Interviewer: What chemical problem does this site on glutamate racemase from Campylobacterota pose?

Designer: It mixes acidic side chains, exposed hydrophobic ones and the edge of a strand. A binder must replace the water around those polar groups while covering the greasy surface between them. The structures and outcomes here are all computed, and none has been measured.

Interviewer: The target sequence is: MKVGVFDSGLGGLTVLKSILKVLKNAEIFYIADTAYAPYGEKDSALILKRCEDITNYLLKEYKIDALIVACNTATSAAIKHLRDNFSSLIVIGTEPGIKPAILNTKSSNIGILATPSTLKSDKYQLLVNELSSIKKVNLFEQACPGLAMQIEKGEINTLTTYKMLEEWLIPMKEANVDTIVLGCTHYPLISQTIKKIMGEDITLIQTGDAIAKRLLSLSEEKGHKNIGDLKVTVLHTGLINLDMIENILENKNIEVRKCEI

The starting nanobody, numbered sequentially like the target, is: QVQLQESGGGLVQPGGSLTLSCAASGYASEMNNMGWFRQAPGKENEGVAAISKRGRVTTYADSVKGRFTISRDNAKDTVYLRMNSLKPEDTAIYYCASFLTLTNSDRTYDYWGQGTQVTVSS

Backbone model:
Amino acid sequence: MKVGVFDSGLGGLTVLKSILKVLKNAEIFYIADTAYAPYGEKDSALILKRCEDITNYLLKEYKIDALIVACNTATSAAIKHLRDNFSSLIVIGTEPGIKPAILNTKSSNIGILATPSTLKSDKYQLLVNELSSIKKVNLFEQACPGLAMQIEKGEINTLTTYKMLEEWLIPMKEANVDTIVLGCTHYPLISQTIKKIMGEDITLIQTGDAIAKRLLSLSEEKGHKNIGDLKVTVLHTGLINLDMIENILENKNIEVRKCEI
Amino acid sequence: QVQLQESGGGLVQPGGSLTLSCAASGYASEMNNMGWFRQAPGKENEGVAAISKRGRVTTYADSVKGRFTISRDNAKDTVYLRMNSLKPEDTAIYYCASFLTLTNSDRTYDYWGQGTQVTVSS
Repeated sequence: MKVGVFDSGLGGLTVLKSILKVLKNAEIFYIADTAYAPYGEKDSALILKRCEDITNYLLKEYKIDALIVACNTATSAAIKHLRDNFSSLIVIGTEPGIKPAILNTKSSNIGILATPSTLKSDKYQLLVNELSSIKKVNLFEQACPGLAMQIEKGEINTLTTYKMLEEWLIPMKEANVDTIVLGCTHYPLISQTIKKIMGEDITLIQTGDAIAKRLLSLSEEKGHKNIGDLKVTVLHTGLINLDMIENILENKNIEVRKCEI
Repeated sequence: QVQLQESGGGLVQPGGSLTLSCAASGYASEMNNMGWFRQAPGKENEGVAAISKRGRVTTYADSVKGRFTISRDNAKDTVYLRMNSLKPEDTAIYYCASFLTLTNSDRTYDYWGQGTQVTVSS
């Protein structure tokens, strides 16, 4: 099975890590669209075009069987368009884990960290409205402009990143938020900083494992066997941080290639 | 201060092989990402290959992929470029460089060696 995975940058590698735990027979082509990163602060029309171009590139160059949109912002902007236009392709998006957070919370106070574009999207708003009927909870939504770029630059443990997070998280701490949804695939990479501010008891919800399980299930439904060799290719359109790839994909030897899309 | 010294250049026939070395000194901690760059006569500087801090992540220019291999030995603070199947167009001064990952834009910290000449001619 040939699987495409893409994100605006290296944050989607958190989803790829989860896929590598369960998928045992695949060629995986990851694209970091770093020439256009970050997506979370760009026009939905631009993001939609990039998603379409990346999908066409992966289909043409690698003949992928499945596509993972490993970016909450790209999913919000483009998932319906990709499914409609590429109807024979398995397309799996990344949604904020609001339902798991509702089921987990004891305080009924849930924080949501997401990009500005994700929070403004129709898809996110529909998700929140749908899930509001499951259990009465208070949602503390926080747009995090600039956070994905701090993470992309490898500035995970810097004072600047800490101060950004502190400003956003203090109101949540004062409201006794016990569960935070990580609404961007980059945000799991700063989980330790979040815990330093909120306390070690905070539950952080990310959806990489659920995406990986869904990919495996759909792969088996299409008749692919999960036995064989696993190969990973990492591609990028702009500048890339080799140290971040190495740190995220522990114990993997990775050759990275530039691509023009 | 980081100091980088290349070695291993020279004259070689087309189809031949060379291995370049880059020794780092003056730095107390592990080297960061390392790369090889080259400048042919009358041409701009071209990235050839790069390797991550622990050596597990590599990238290559399309012009050298499959022919060149970058590696590192952190116990010796040394980076290598093994060049096989050399062509006349590989003739250049080859530079070793160290670059940092923490920037607000692109790489802003480059430490460069003085270069070593590789000449591929019959």

How do they meet?

Designer: The binder's CDR2 loop surrounds the target's helical Glu246, then pairs backbone to backbone with its strand at Ile254 and Val256. CDR3 lies near the target loop containing Leu239. This design is our first template, the running best against which a round is judged.

Interviewer: What does glutamine in place of Arg56, in CDR2, do?

Designer: It is predicted to bind worse. Glutamine keeps the backbone hydrogen bonds to the target's Glu246 and Ile254, but trades packing against Asn251 and Lys252 for a hydrogen bond to Asn251's backbone. Neighbouring contacts shift too. Losing positive charge near Glu246 may be the cost.

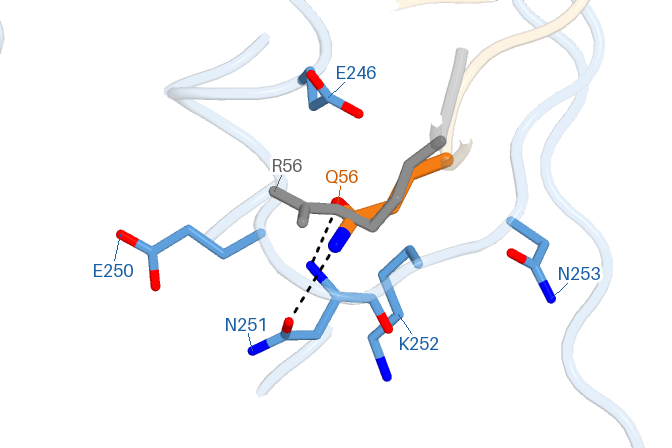
Glutamine in place of Arg56 near the target's Glu246, Asn251 and Lys252, with the old side chain gray, the new one orange and target residues blue. Here and below, any dashes link polar atoms that lie close in one sampled model; a bond that most other predictions lack is treated as absent in the text.

Interviewer: And serine in place of Arg54, in the same loop?

Designer: Predicted affinity decreases sharply. Arginine lies against the target's Glu246 and hydrogen-bonds to Asn247, whereas the serine variant has no reliable pose. Serine probably lacks the reach and charge for this spot.

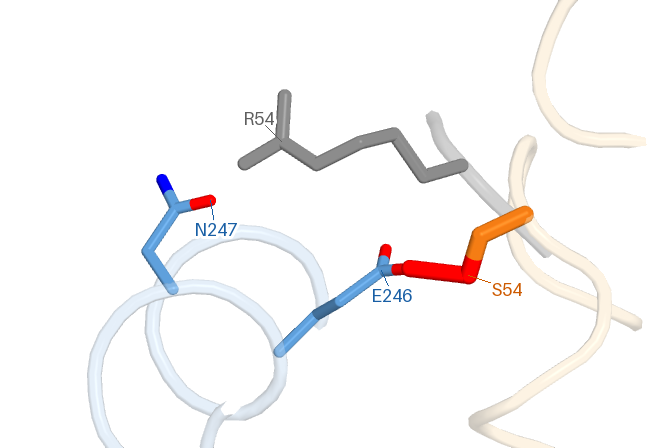
Serine in place of Arg54, with the target's Glu246 and Asn247.

Interviewer: What about aspartate in place of Arg54, with asparagine in place of Val57?

Designer: The pair comes out far behind in the prediction, with no dependable pose. Aspartate would bring negative charge to the target's Glu246, and asparagine would put a polar group where valine covers Leu242 and Ile245. Either could hurt, and this round cannot separate them.

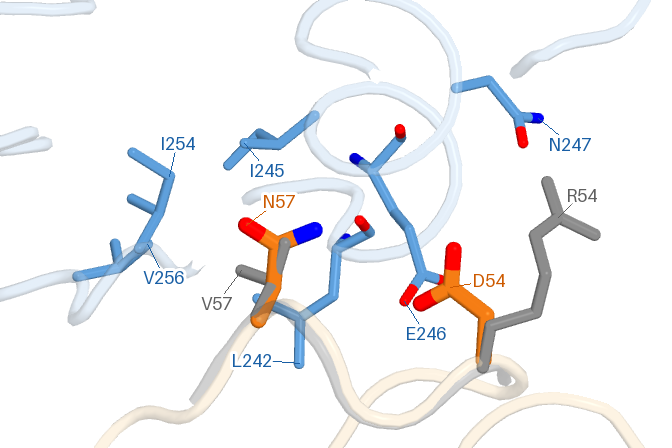
Aspartate in place of Arg54 and asparagine in place of Val57, laid onto the earlier pose near the target's Leu242, Ile245 and Glu246.

Interviewer: In CDR3, how does tryptophan in place of Leu102 fare?

Designer: It is expected to be a stronger binder and becomes the template. Leucine touches the target's Gly154 and Glu155. Tryptophan instead rests against Ile240, and their backbones form a hydrogen bond. The broad ring plausibly settles the loop on a more hydrophobic partner.

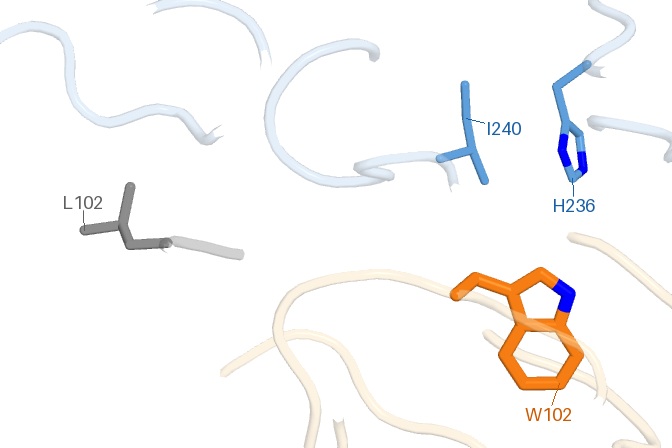
Tryptophan in place of Leu102 near the target's His236 and Ile240, with the old binder laid onto the new pose.

Interviewer: What happens with tyrosine in place of Lys53, in CDR2?

Designer: That is predicted to bind much worse. In the template, lysine sits against the target's Asp243, but with tyrosine no convincing pose emerges. A bulky, rigid ring may not fit so close to the helix.

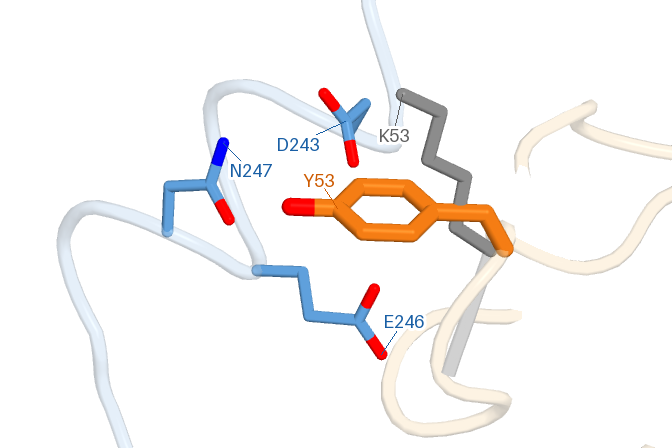
Tyrosine in place of Lys53, laid onto the earlier pose near the target's Asp243, Glu246 and Asn247.

Interviewer: And leucine in place of neighbouring Ser52?

Designer: A much weaker binder is expected. Leucine still touches the target's Leu242 and Glu246, but cannot make serine's hydrogen bond to Glu246. Although the binder's Arg56 gains contacts, its Val57 loses Leu242 and its Trp102 stops packing against Ile240. The small hydroxyl seems to satisfy the carboxylate without crowding the interface.

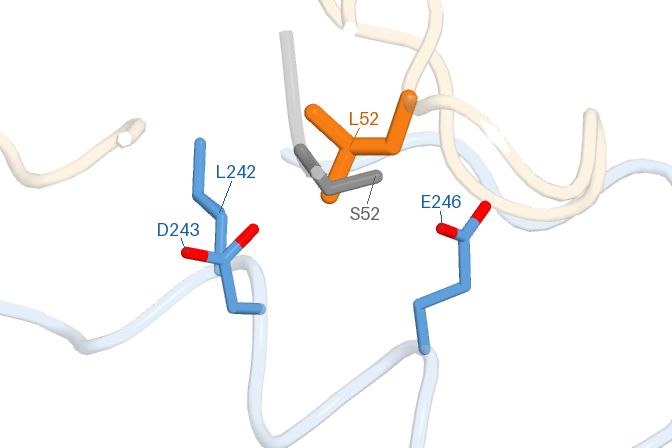
Leucine in place of Ser52, with the target's Leu242, Asp243 and Glu246.

Interviewer: What comes of leucine in place of Thr101, in CDR3?

Designer: Predicted affinity increases, and this becomes the template. Threonine only grazes the target's Leu239, Ile240 and Asn241, while leucine fits against Leu239 and Asn241. The longer hydrophobic side chain presumably fills a gap. The binder's Asn33 and Lys53 also gain hydrogen bonds with the target's Asp243.

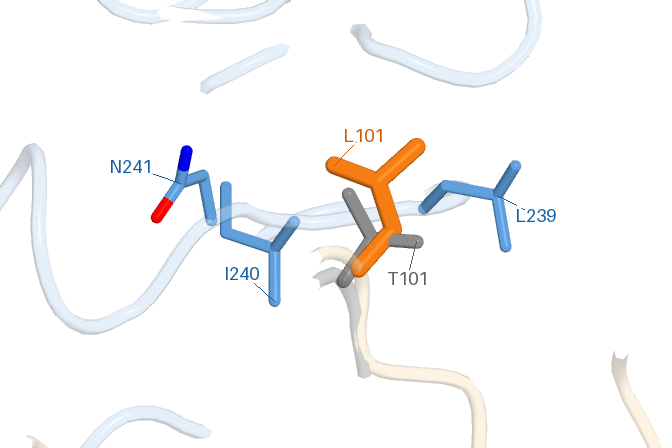
Leucine in place of Thr101, with the target's Leu239, Ile240 and Asn241.

Interviewer: How about serine in place of both Asn33, in CDR1, and Lys53?

Designer: Together they come out ahead in the prediction and join the template. The old residues' hydrogen bonds with the target's Asp243 all involve backbone atoms. Each serine keeps a backbone bond and also bonds to the aspartate through its side chain. Short hydroxyls appear to suit that carboxylate, though neither substitution can be credited alone.

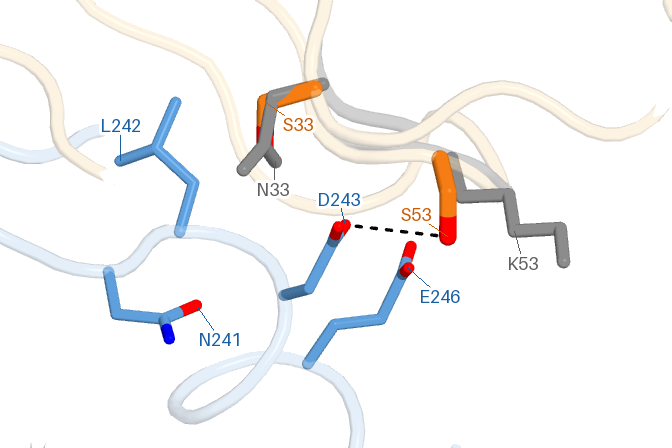
Serine in place of Asn33 and Lys53, with the target's Leu242, Asp243 and Glu246.

Interviewer: In CDR3, what about serine in place of Thr103, with aspartate in place of Ser105?

Designer: Predicted affinity is essentially unchanged, so the template stays. Serine touches the target's Leu239 as threonine does. The binder's Ser105 only brushes the target's Lys258, and aspartate finds no lasting partner, despite the opposite charge nearby.

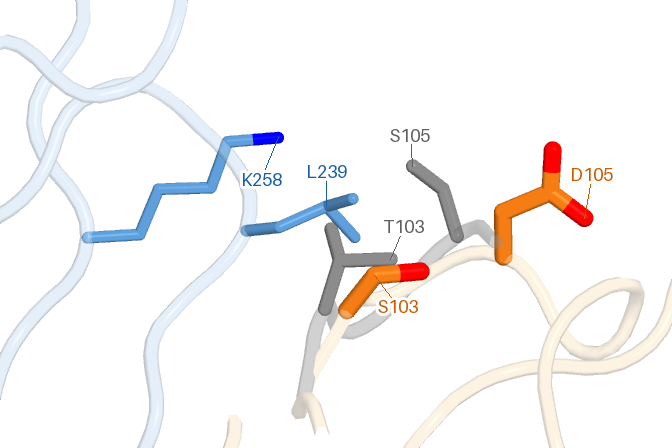
Serine in place of Thr103 and aspartate in place of Ser105, with the target's Leu239 and Lys258.

Interviewer: And serine in place of Thr103, with proline in place of Asn104?

Designer: This comes out level in the prediction and is not kept. Proline sits closer against the target's Lys258 than asparagine does, and the binder's Trp102 reaches the target's Leu242, but serine's contact with Leu239 fades. These changes may cancel, or simply matter little.

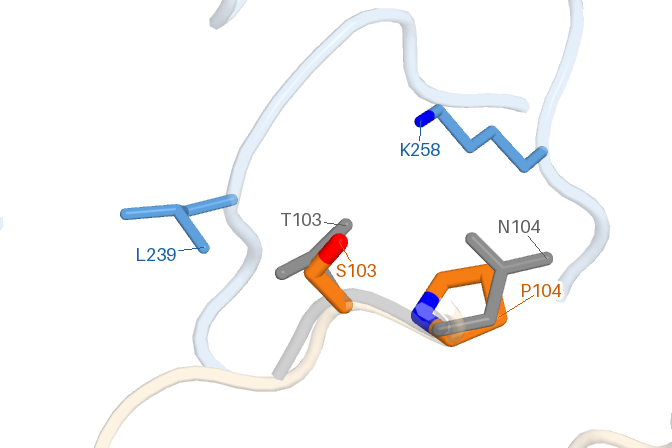
Serine in place of Thr103 and proline in place of Asn104, with the target's Leu239 and Lys258.

Interviewer: What does glutamine in place of Thr103 do?

Designer: It is predicted to bind about as well, leaving the template alone. Both residues lie against the target's Leu239, and the longer amide finds no new hydrogen bond.

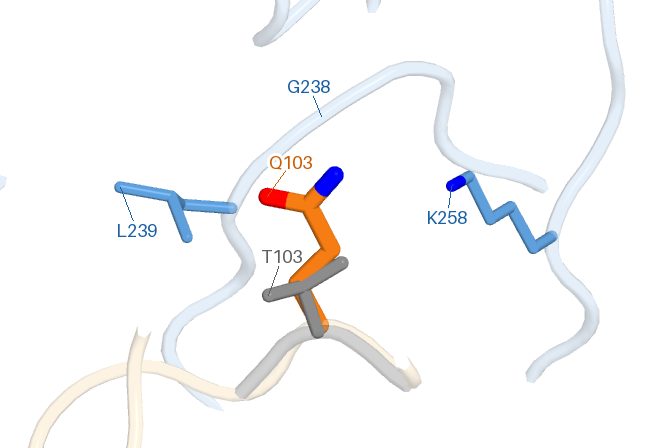
Glutamine in place of Thr103, with the target's Gly238, Leu239 and Lys258.

Interviewer: Back in CDR2, what about lysine in place of Arg54?

Designer: Predicted affinity holds steady, and arginine stays. Lysine preserves the packing and backbone hydrogen bond with the target's Glu246, and arginine no longer bonds to Asn247 in this template anyway. Set beside the serine result, this suggests that a long, positive side chain is what counts.

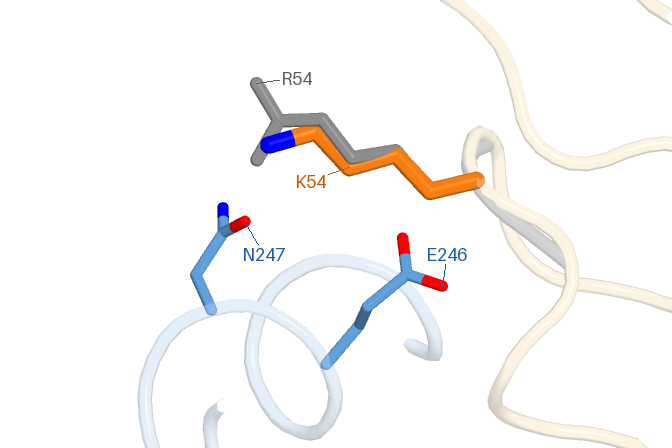
Lysine in place of Arg54, with the target's Glu246 and Asn247.

Interviewer: And lysine in place of Arg56?

Designer: The prediction is about even, so the template is unchanged. Lysine keeps the contacts with the target's Glu246 and Ile254 but loses the packing against Asn251 and Lys252. Glutamine loses that packing too and falls behind, albeit on an earlier template, so charge is the likelier requirement.

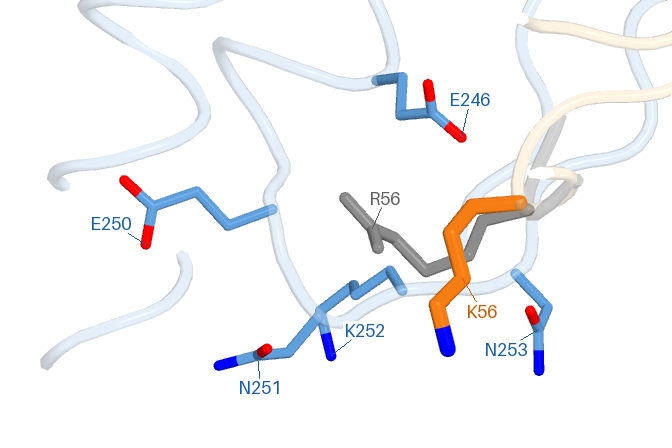
Lysine in place of Arg56, with the target's Glu246, Asn251 and Lys252.

Interviewer: How does valine in place of Leu100, with glycine in place of Asp106, fare in CDR3?

Designer: It is expected to be a comparable binder and is not adopted. Like leucine, valine only skims the target's Lys153, Ile240 and Asn241, adding a faint touch on Leu242. Neither aspartate nor glycine holds a contact, so little seems at stake.

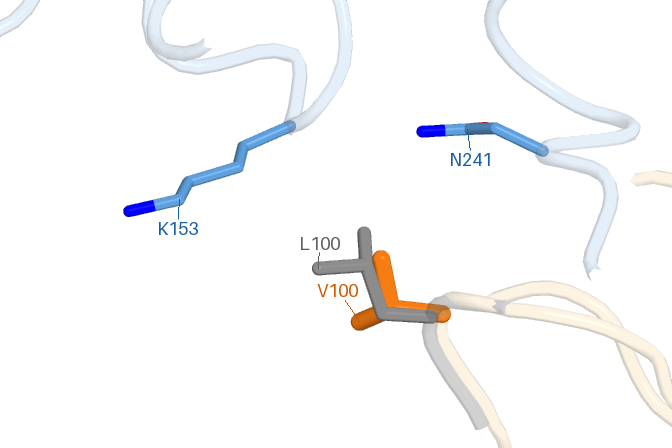
Valine in place of Leu100, with the target's Lys153 and Asn241.

Interviewer: And serine in place of Thr103 by itself?

Designer: Predicted affinity barely moves, and threonine remains. Without the methyl group, contact with the target's Leu239 becomes marginal, which suggests that it contributes little.

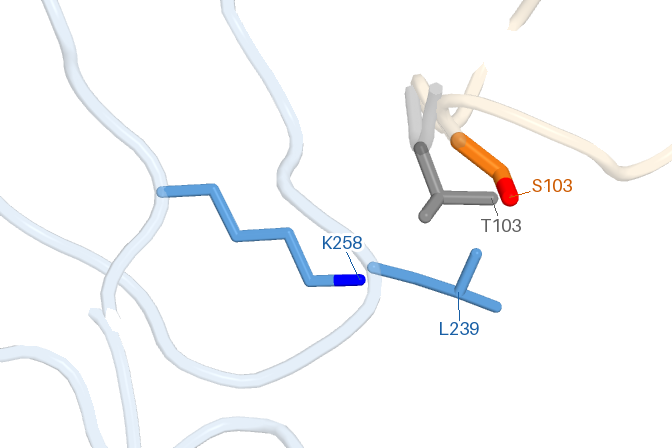
Serine in place of Thr103, with the target's Leu239 and Lys258.

Interviewer: Which design is best overall?

Designer: The one carrying Ser33, Ser53, Leu101 and Trp102. It is predicted to bind far better than the start, with a confidently modelled interface. Its sequence is: QVQLQESGGGLVQPGGSLTLSCAASGYASEMNSMGWFRQAPGKENEGVAAISSRGRVTTYADSVKGRFTISRDNAKDTVYLRMNSLKPEDTAIYYCASFLLWTNSDRTYDYWGQGTQVTVSS

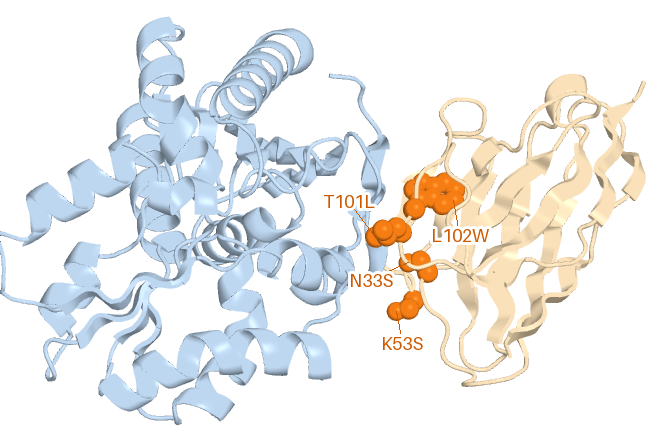
The whole final complex, with the target pale blue, the binder pale orange and side chains that differ from the start as orange spheres.

Interviewer: So what does this target want from a binder?

Designer: The predictions favor small hydroxyls close to its acidic helix, with the binder's Ser52 facing Glu246 and its Ser33 and Ser53 together facing Asp243. They favor arginine or lysine at binder positions 54 and 56, and large hydrophobic side chains at 101 and 102, over the target's Leu239 and Ile240.

The modelled interface also retains the binder's Val57 on the target's Leu242 and Ile245, strand pairing through the binder's Thr58, and a salt bridge from its Lys65 to the target's Glu255, though no round tests these individually. Binder positions 100 and 103 to 106 tolerate the substitutions tried. The predictions argue against leucine at 52, an aromatic ring at 53, and giving up positive charge at 54 or 56.